Designing a helical minibinder against YlqD

The target was the protein YlqD. Its binding site combined a helical surface, where hydrophobic side chains lay among lysines, with neighbouring strands that offered hydrogen-bonding partners.

Target sequence: MQIIKKVLIKQIVTEKSKEKLRNSFNDHKKRLEQECQQLRFEQRKLENKRNMSKQELSQRFQQEIKNRKEKMKLVDFKIEQLDILETGSEITEKEVEALVEVKEGSHWDKIMEESAIVIEDDVVTRIDE

The starting binder had 81 residues and met this site with its first and third helices.

Starting sequence: MKEQFELMEAMGQEALEKAPDESDREELEELLAKFKAVYEKMEDDDDDDDDDDELEEEYKKFLKELNKKVMSVELKIMNNQ

The predicted pose of the binder on its target:
Amino acid sequence: MQIIKKVLIKQIVTEKSKEKLRNSFNDHKKRLEQECQQLRFEQRKLENKRNMSKQELSQRFQQEIKNRKEKMKLVDFKIEQLDILETGSEITEKEVEALVEVKEGSHWDKIMEESAIVIEDDVVTRIDE
Amino acid sequence: MKEQFELMEAMGQEALEKAPDESDREELEELLAKFKAVYEKMEDDDDDDDDDDELEEEYKKFLKELNKKVMSVELKIMNNQ
């Protein structure tokens, strides 16, 4: 009789995997920078269009820009923490399902033990069944 | 130390809100609670050098665990796109 068992997919932290995450964080920061630029452009557009209150527009757009700048500070901190993350560490990326055979005489504790596939730079380097 | 704690807490809270799995959210909640509890003990206990060493080591432990879990969640999010 076959049952479904969870198998963890673990990634080894390498300089290559760190670079992928760092690029993702930097891309997020670039998008936040672009949003700030767009907000400043929209503010100027509205200020030039009919006699809208500059004070009210400034407060509204400054709050939105401040929110993005705070997010950018957090992204910078995430990059810093990523750089500190120890190479060789295992992090769980996801779970997959596998079929496991159960027979009379099977050791239930071994069937229920957590299984893992460890990946280092796209290569399976360890299987913990 | 206060700024590091606040940024680390913010990073963990962001990951908690973004986490795709219930188990990840539960683990992040637990780590954040333990991290905050240790920080508050350090902030309240401003006198003993020996006690501070043990609390500082515990703080570093939860900092590492929280960082590792946050990066695990970030990796999952990146790979799900």

All structures and binding outcomes described here came from computational prediction, and none was measured. Each mutant was made from the best design so far, called the current lead, and compared with it.

The first mutant was M8A+A10Q. Binder M8 had touched target F77 and Q81, and binder A10 had touched target L74. With this pair included, the binder was predicted to track the current lead closely, so the starting design stayed. Alanine retained target F77 and glutamine retained target L74, suggesting that the methionine's longer reach was dispensable.

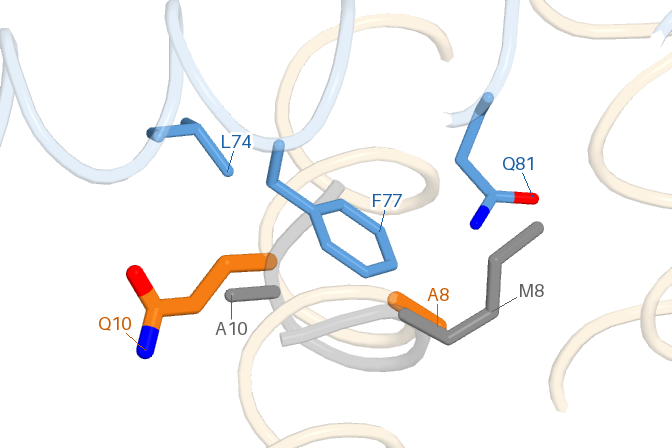
M8A+A10Q is shown with old side chains in gray, new ones in orange, and target L74, F77 and Q81 in blue. These views use one predicted model apiece and draw its polar contacts as dashes; the description keeps to bonds found in a majority of the models.

M8L+K68L changed the same methionine along with binder K68, which had rested against target I91 and hydrogen-bonded to the backbone of target E90. In the model, this variant looked like neither a better nor a worse binder, and it was set aside. Binder L8 kept target F77, while binder L68 met target L85 and I91. Hydrophobic contact may have offset the lost hydrogen bond.

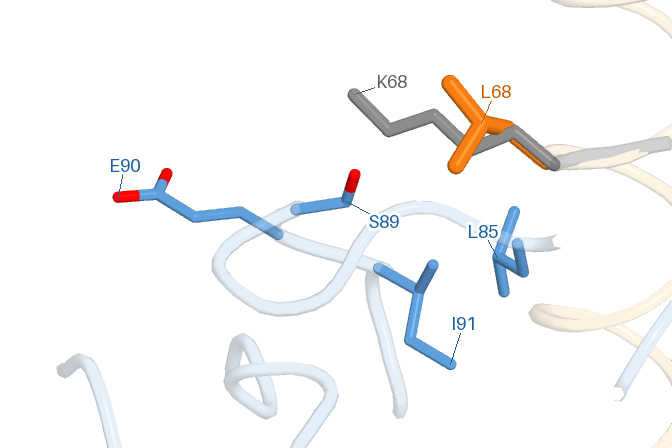
K68L is shown with target L85, S89, E90 and I91.

M11V+K76R replaced binder M11, which lay against target F77, K78 and Q81, and binder K76, which touched target E93. The pair appeared inconsequential for predicted binding and was not kept. Valine exchanged target Q81 for L74, and arginine added a hydrogen bond to the backbone of target E93. A smaller hydrophobic residue apparently sufficed at binder position 11.

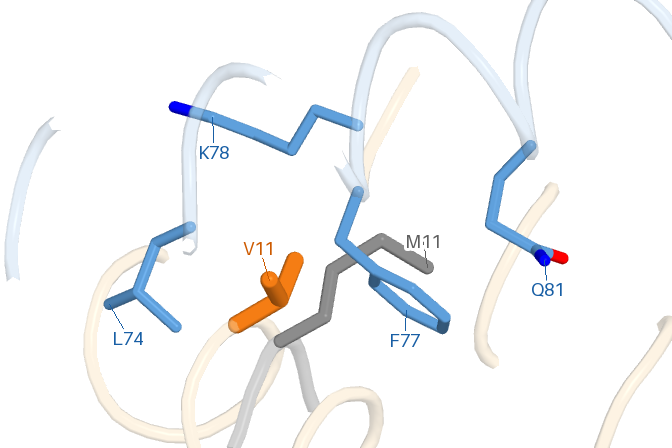
M11V is shown with target L74, F77, K78 and Q81.

The binder was next changed by L7A+K76L. Its L7 had contacted target K73 and F77, and its K76 target E93. No net effect on computed binding followed, and the lead stood. Alanine reached only target F77, and binder E3 lost its salt bridge to target K73, while the new leucine touched target E93 and K94. Either the lost contacts mattered little or the leucine compensated.

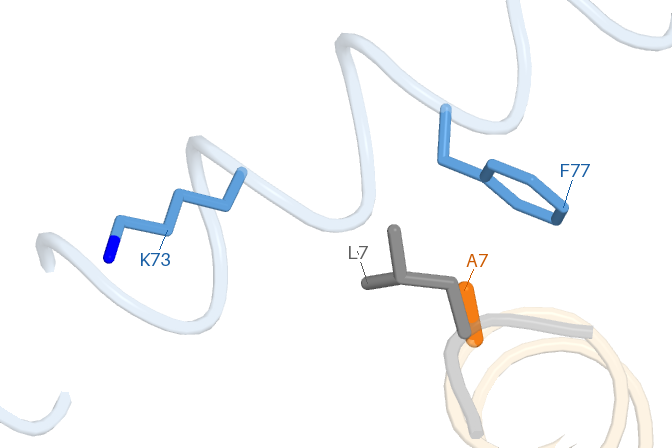
L7A is shown with target K73 and F77.

S72D+M78F altered binder S72, hydrogen-bonded to the backbone of target T92, and binder M78, which sat against target K20 and L21. With these replacements, the binder was expected to match the current lead, which remained in place. Aspartate lost the hydrogen bond but touched target I91, and phenylalanine additionally reached target S24, perhaps an even trade.

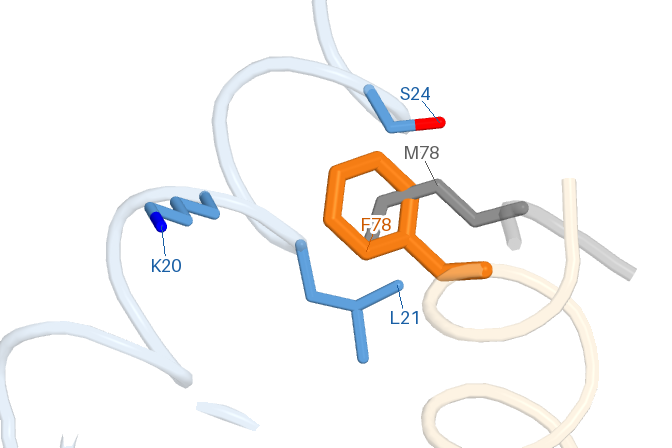
M78F is shown with target K20, L21 and S24.

N67S+E74F came next. Binder N67 had touched target Q81 and hydrogen-bonded to its backbone, while binder E74 had touched target F25 and formed a salt bridge with target K78. The variant looked no stronger or weaker in prediction and was not retained. Serine still hydrogen-bonded to target Q81, and phenylalanine lay against target L21, F25 and K78, plausibly substituting nonpolar contact for the charge pair.

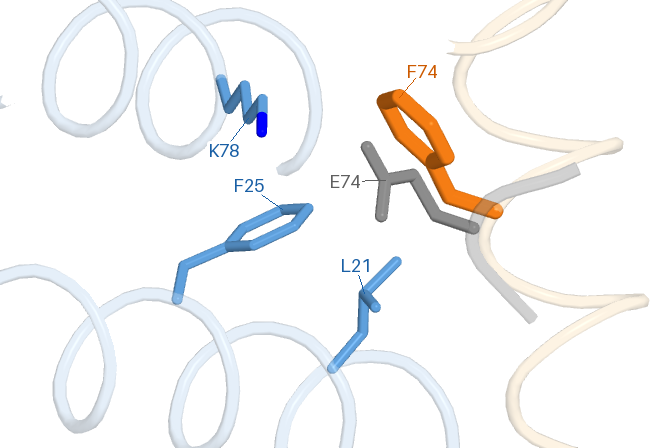
E74F is shown with target L21, F25 and K78.

E74D+N79Q shortened that same salt-bridging glutamate and lengthened binder N79, a hydrogen-bond partner of target E93. The pair appeared immaterial to modelled binding and was left behind. Both new residues preserved the old interactions, and glutamine also leaned against target E93, suggesting some latitude in side-chain length.

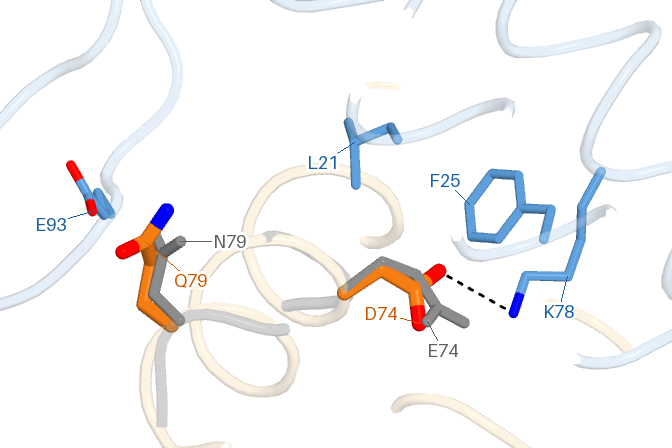
E74D+N79Q is shown with target L21, F25, K78 and E93.

The binder was then changed by D45Y+K76N. Its loop residue D45 had no stable target contact, and its K76 touched target E93. What followed was enhanced predicted binding, and this mutant became the current lead. Binder N76 added a hydrogen bond to the backbone of target E93, and binder N79 settled against that glutamate, while the tyrosine found no lasting partner. The bond may have helped, but arginine had formed it without a gain, so neither replacement could be credited alone.

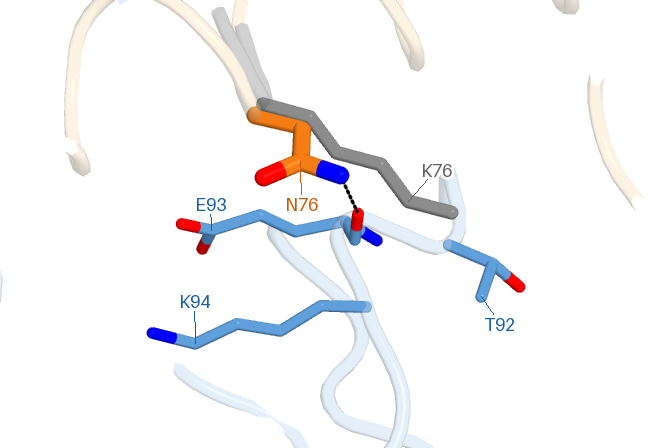
K76N is shown with target T92, E93 and K94.

F5Y+M11D changed binder F5, which had no consistent target contact, and binder M11, beside target F77, K78 and Q81. With this pair included, the binder was predicted to underperform the current lead, and the mutant was dropped. Tyrosine stayed out of the interface, aspartate lost target Q81, and binder E14 lost target L74. Since valine had been tolerated, the likely cost was placing a charge beside target F77, even with a lysine nearby.

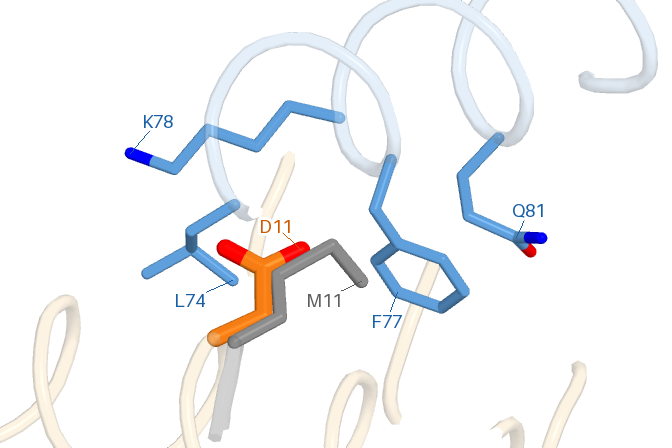
M11D is shown with target L74, F77, K78 and Q81.

M8N+L75E replaced binder M8, next to target F77 and Q81, and binder L75, nestled among target Q11, I91 and E93. The variant looked like a worse binder in the model and was discarded. Asparagine kept target F77, but glutamate only grazed target S17 and L21, and binder S72 and N76 lost their hydrogen bonds to the target backbone. Removing the leucine probably loosened the third helix from the strands, although M8N may have contributed.

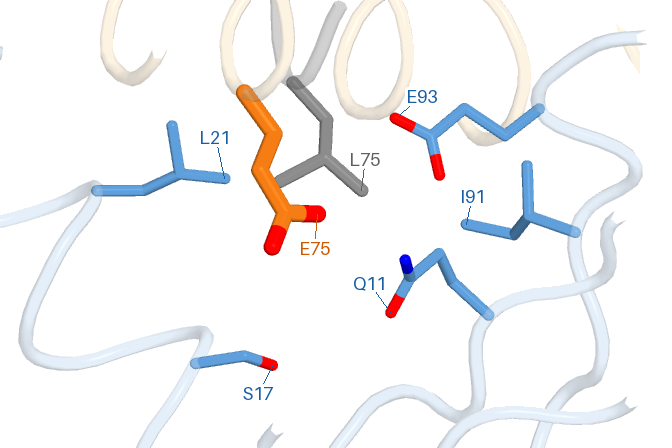
L75E is shown with target Q11, S17, L21, I91 and E93.

E3R+M11E changed binder E3, salt-bridged to target K73, and again the methionine beside target F77, K78 and Q81. The pair appeared detrimental to predicted binding and was rejected. Arginine made no stable contact, and glutamate retained only target K78. Because the salt bridge had been lost earlier without a net penalty, the acid at binder position 11 was the likelier cause, though arginine could also have repelled target K73.

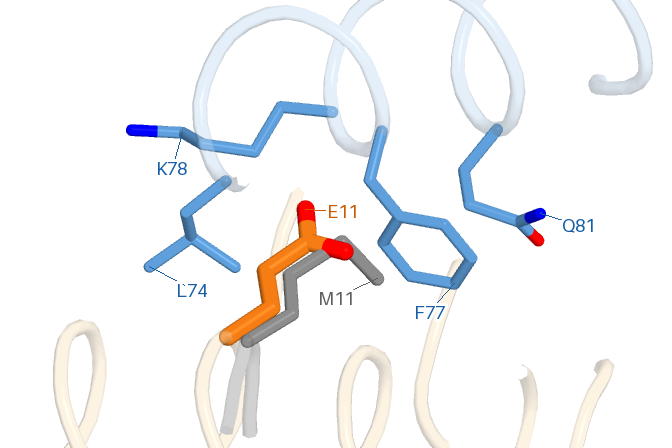
M11E is shown with target L74, F77, K78 and Q81.

Another mutant carried M8Y+N67H. Both old residues had contacted target Q81, and the methionine had also touched target F77. Computed binding was impaired, so the lead stood. The new residues kept those contacts, with tyrosine adding a hydrogen bond to target Q81 and histidine reaching target L85. Although binder N76 lost its hydrogen bond, the contacts did not readily explain the result.

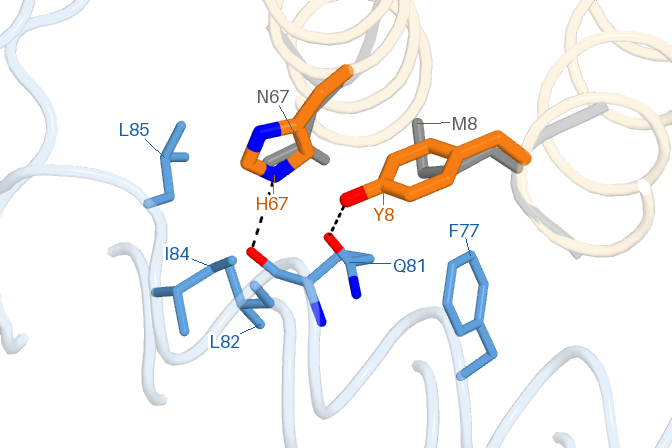
M8Y+N67H is shown with target F77, Q81, L82, I84 and L85.

Q4P+N67D replaced binder Q4, which brushed target F77, and binder N67, bonded to the backbone of target Q81. With both included, the binder was expected to fall short of the current lead, and neither was kept. Proline still brushed target F77, while aspartate lost the bond and only skimmed target Q81 and L85. Aspartate's inability to donate a hydrogen bond was a plausible cause, as was proline's tendency to disturb helices.

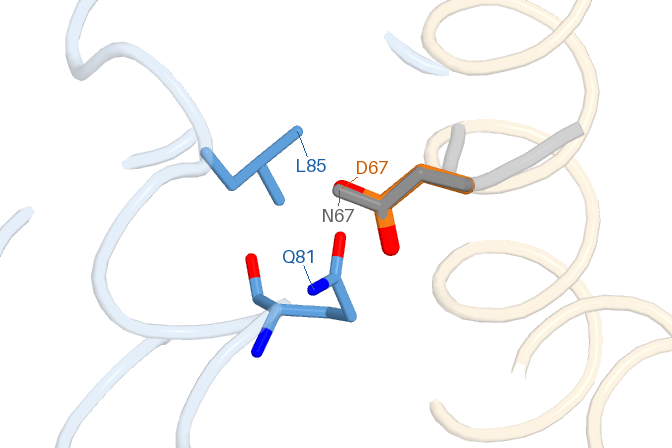
N67D is shown with target Q81 and L85.

F35M+N79S altered binder F35, a second-helix residue with no persistent target contact, and binder N79, which touched and hydrogen-bonded to target E93. The variant looked like a better binder in prediction and became the current lead. Serine hydrogen-bonded to both target E93 and K94, and binder L75 gained target L21, although binder N76 lost its hydrogen bond. The small hydroxyl side chain may have suited the strand, but methionine, still outside the interface, could have acted indirectly.

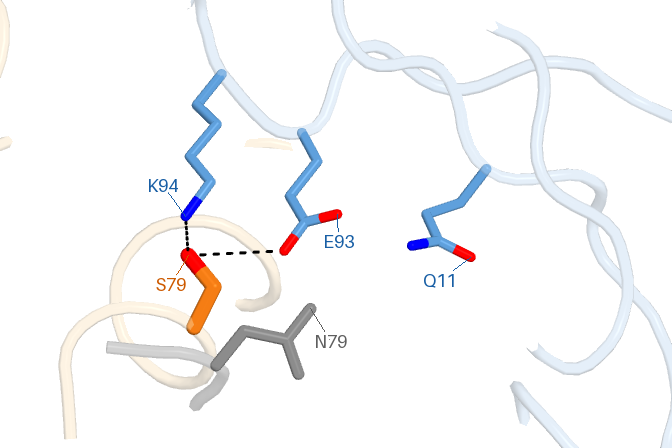
N79S is shown with target Q11, E93 and K94.

K68E+L75Q changed binder K68, then touching target I91, and binder L75, surrounded by target Q11, L21, I91 and E93. The pair appeared harmful to modelled binding and was dropped. Glutamate shifted to target L85, and glutamine retained only target Q11. As with L75E, a polar side chain seemed a poor substitute for leucine, though K68E may have shared the blame.

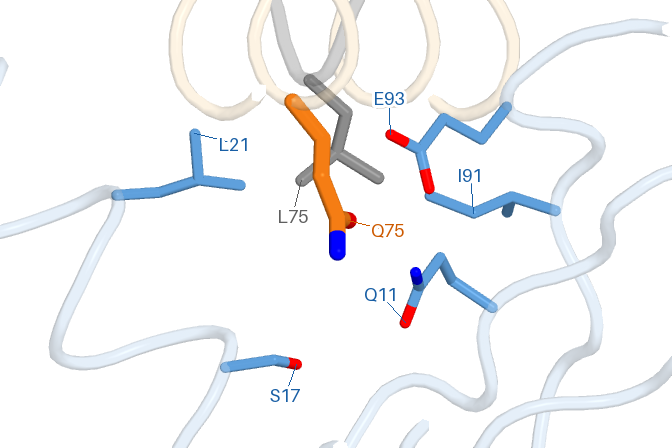
L75Q is shown with target Q11, S17, L21, I91 and E93.

The binder was also changed by A10M+E74D. Its A10 had touched target L74, and its E74 had engaged target F25 and K78. No net effect on predicted binding followed, and the lead stayed. Both replacements preserved those contacts, including the salt bridge, again suggesting tolerant positions.

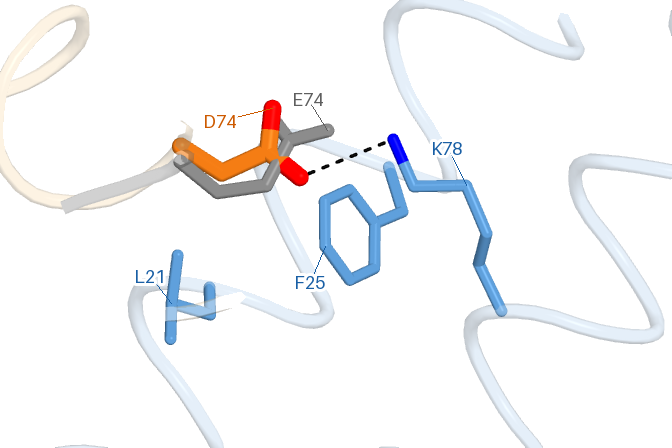
E74D is shown with target L21, F25 and K78.

The best design overall carried D45Y+K76N and F35M+N79S. It was predicted to bind better than the starting design, and its interface was modelled with confidence.

Final sequence: MKEQFELMEAMGQEALEKAPDESDREELEELLAKMKAVYEKMEDYDDDDDDDDELEEEYKKFLKELNKKVMSVELNIMSNQ

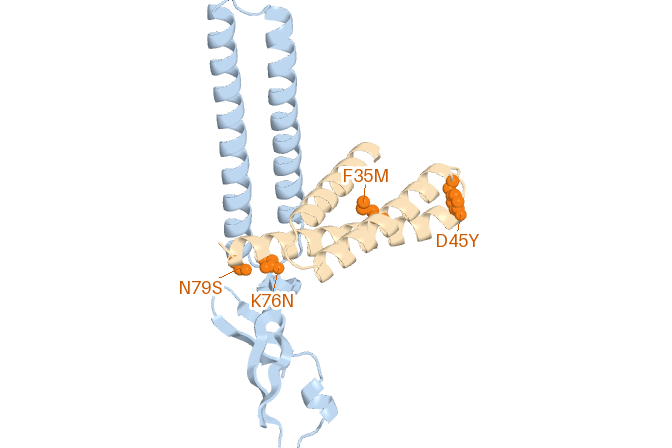
The final complex is shown with the target in pale blue, the binder in pale orange, and the side chains changed from the start as orange spheres.

The predictions favored a binder with hydrophobic side chains at its position 11, against target F77 and K78, and its position 75, between target L21 and I91. Binder M71 lay among target F25, Q81, L82 and L85, but was never replaced. Around these, the favored designs used compact, neutral hydrogen-bonding residues: asparagine at binder position 67 for target Q81, with serine tolerated, and serine at binder position 79 for target E93 and K94. Binder positions 10, 74 and 76 accepted varied chemistry. Because replacements always came in pairs, each preference remained an inference, but the predictions argued against acids at binder position 11, polar residues at 75, and aspartate or histidine at 67.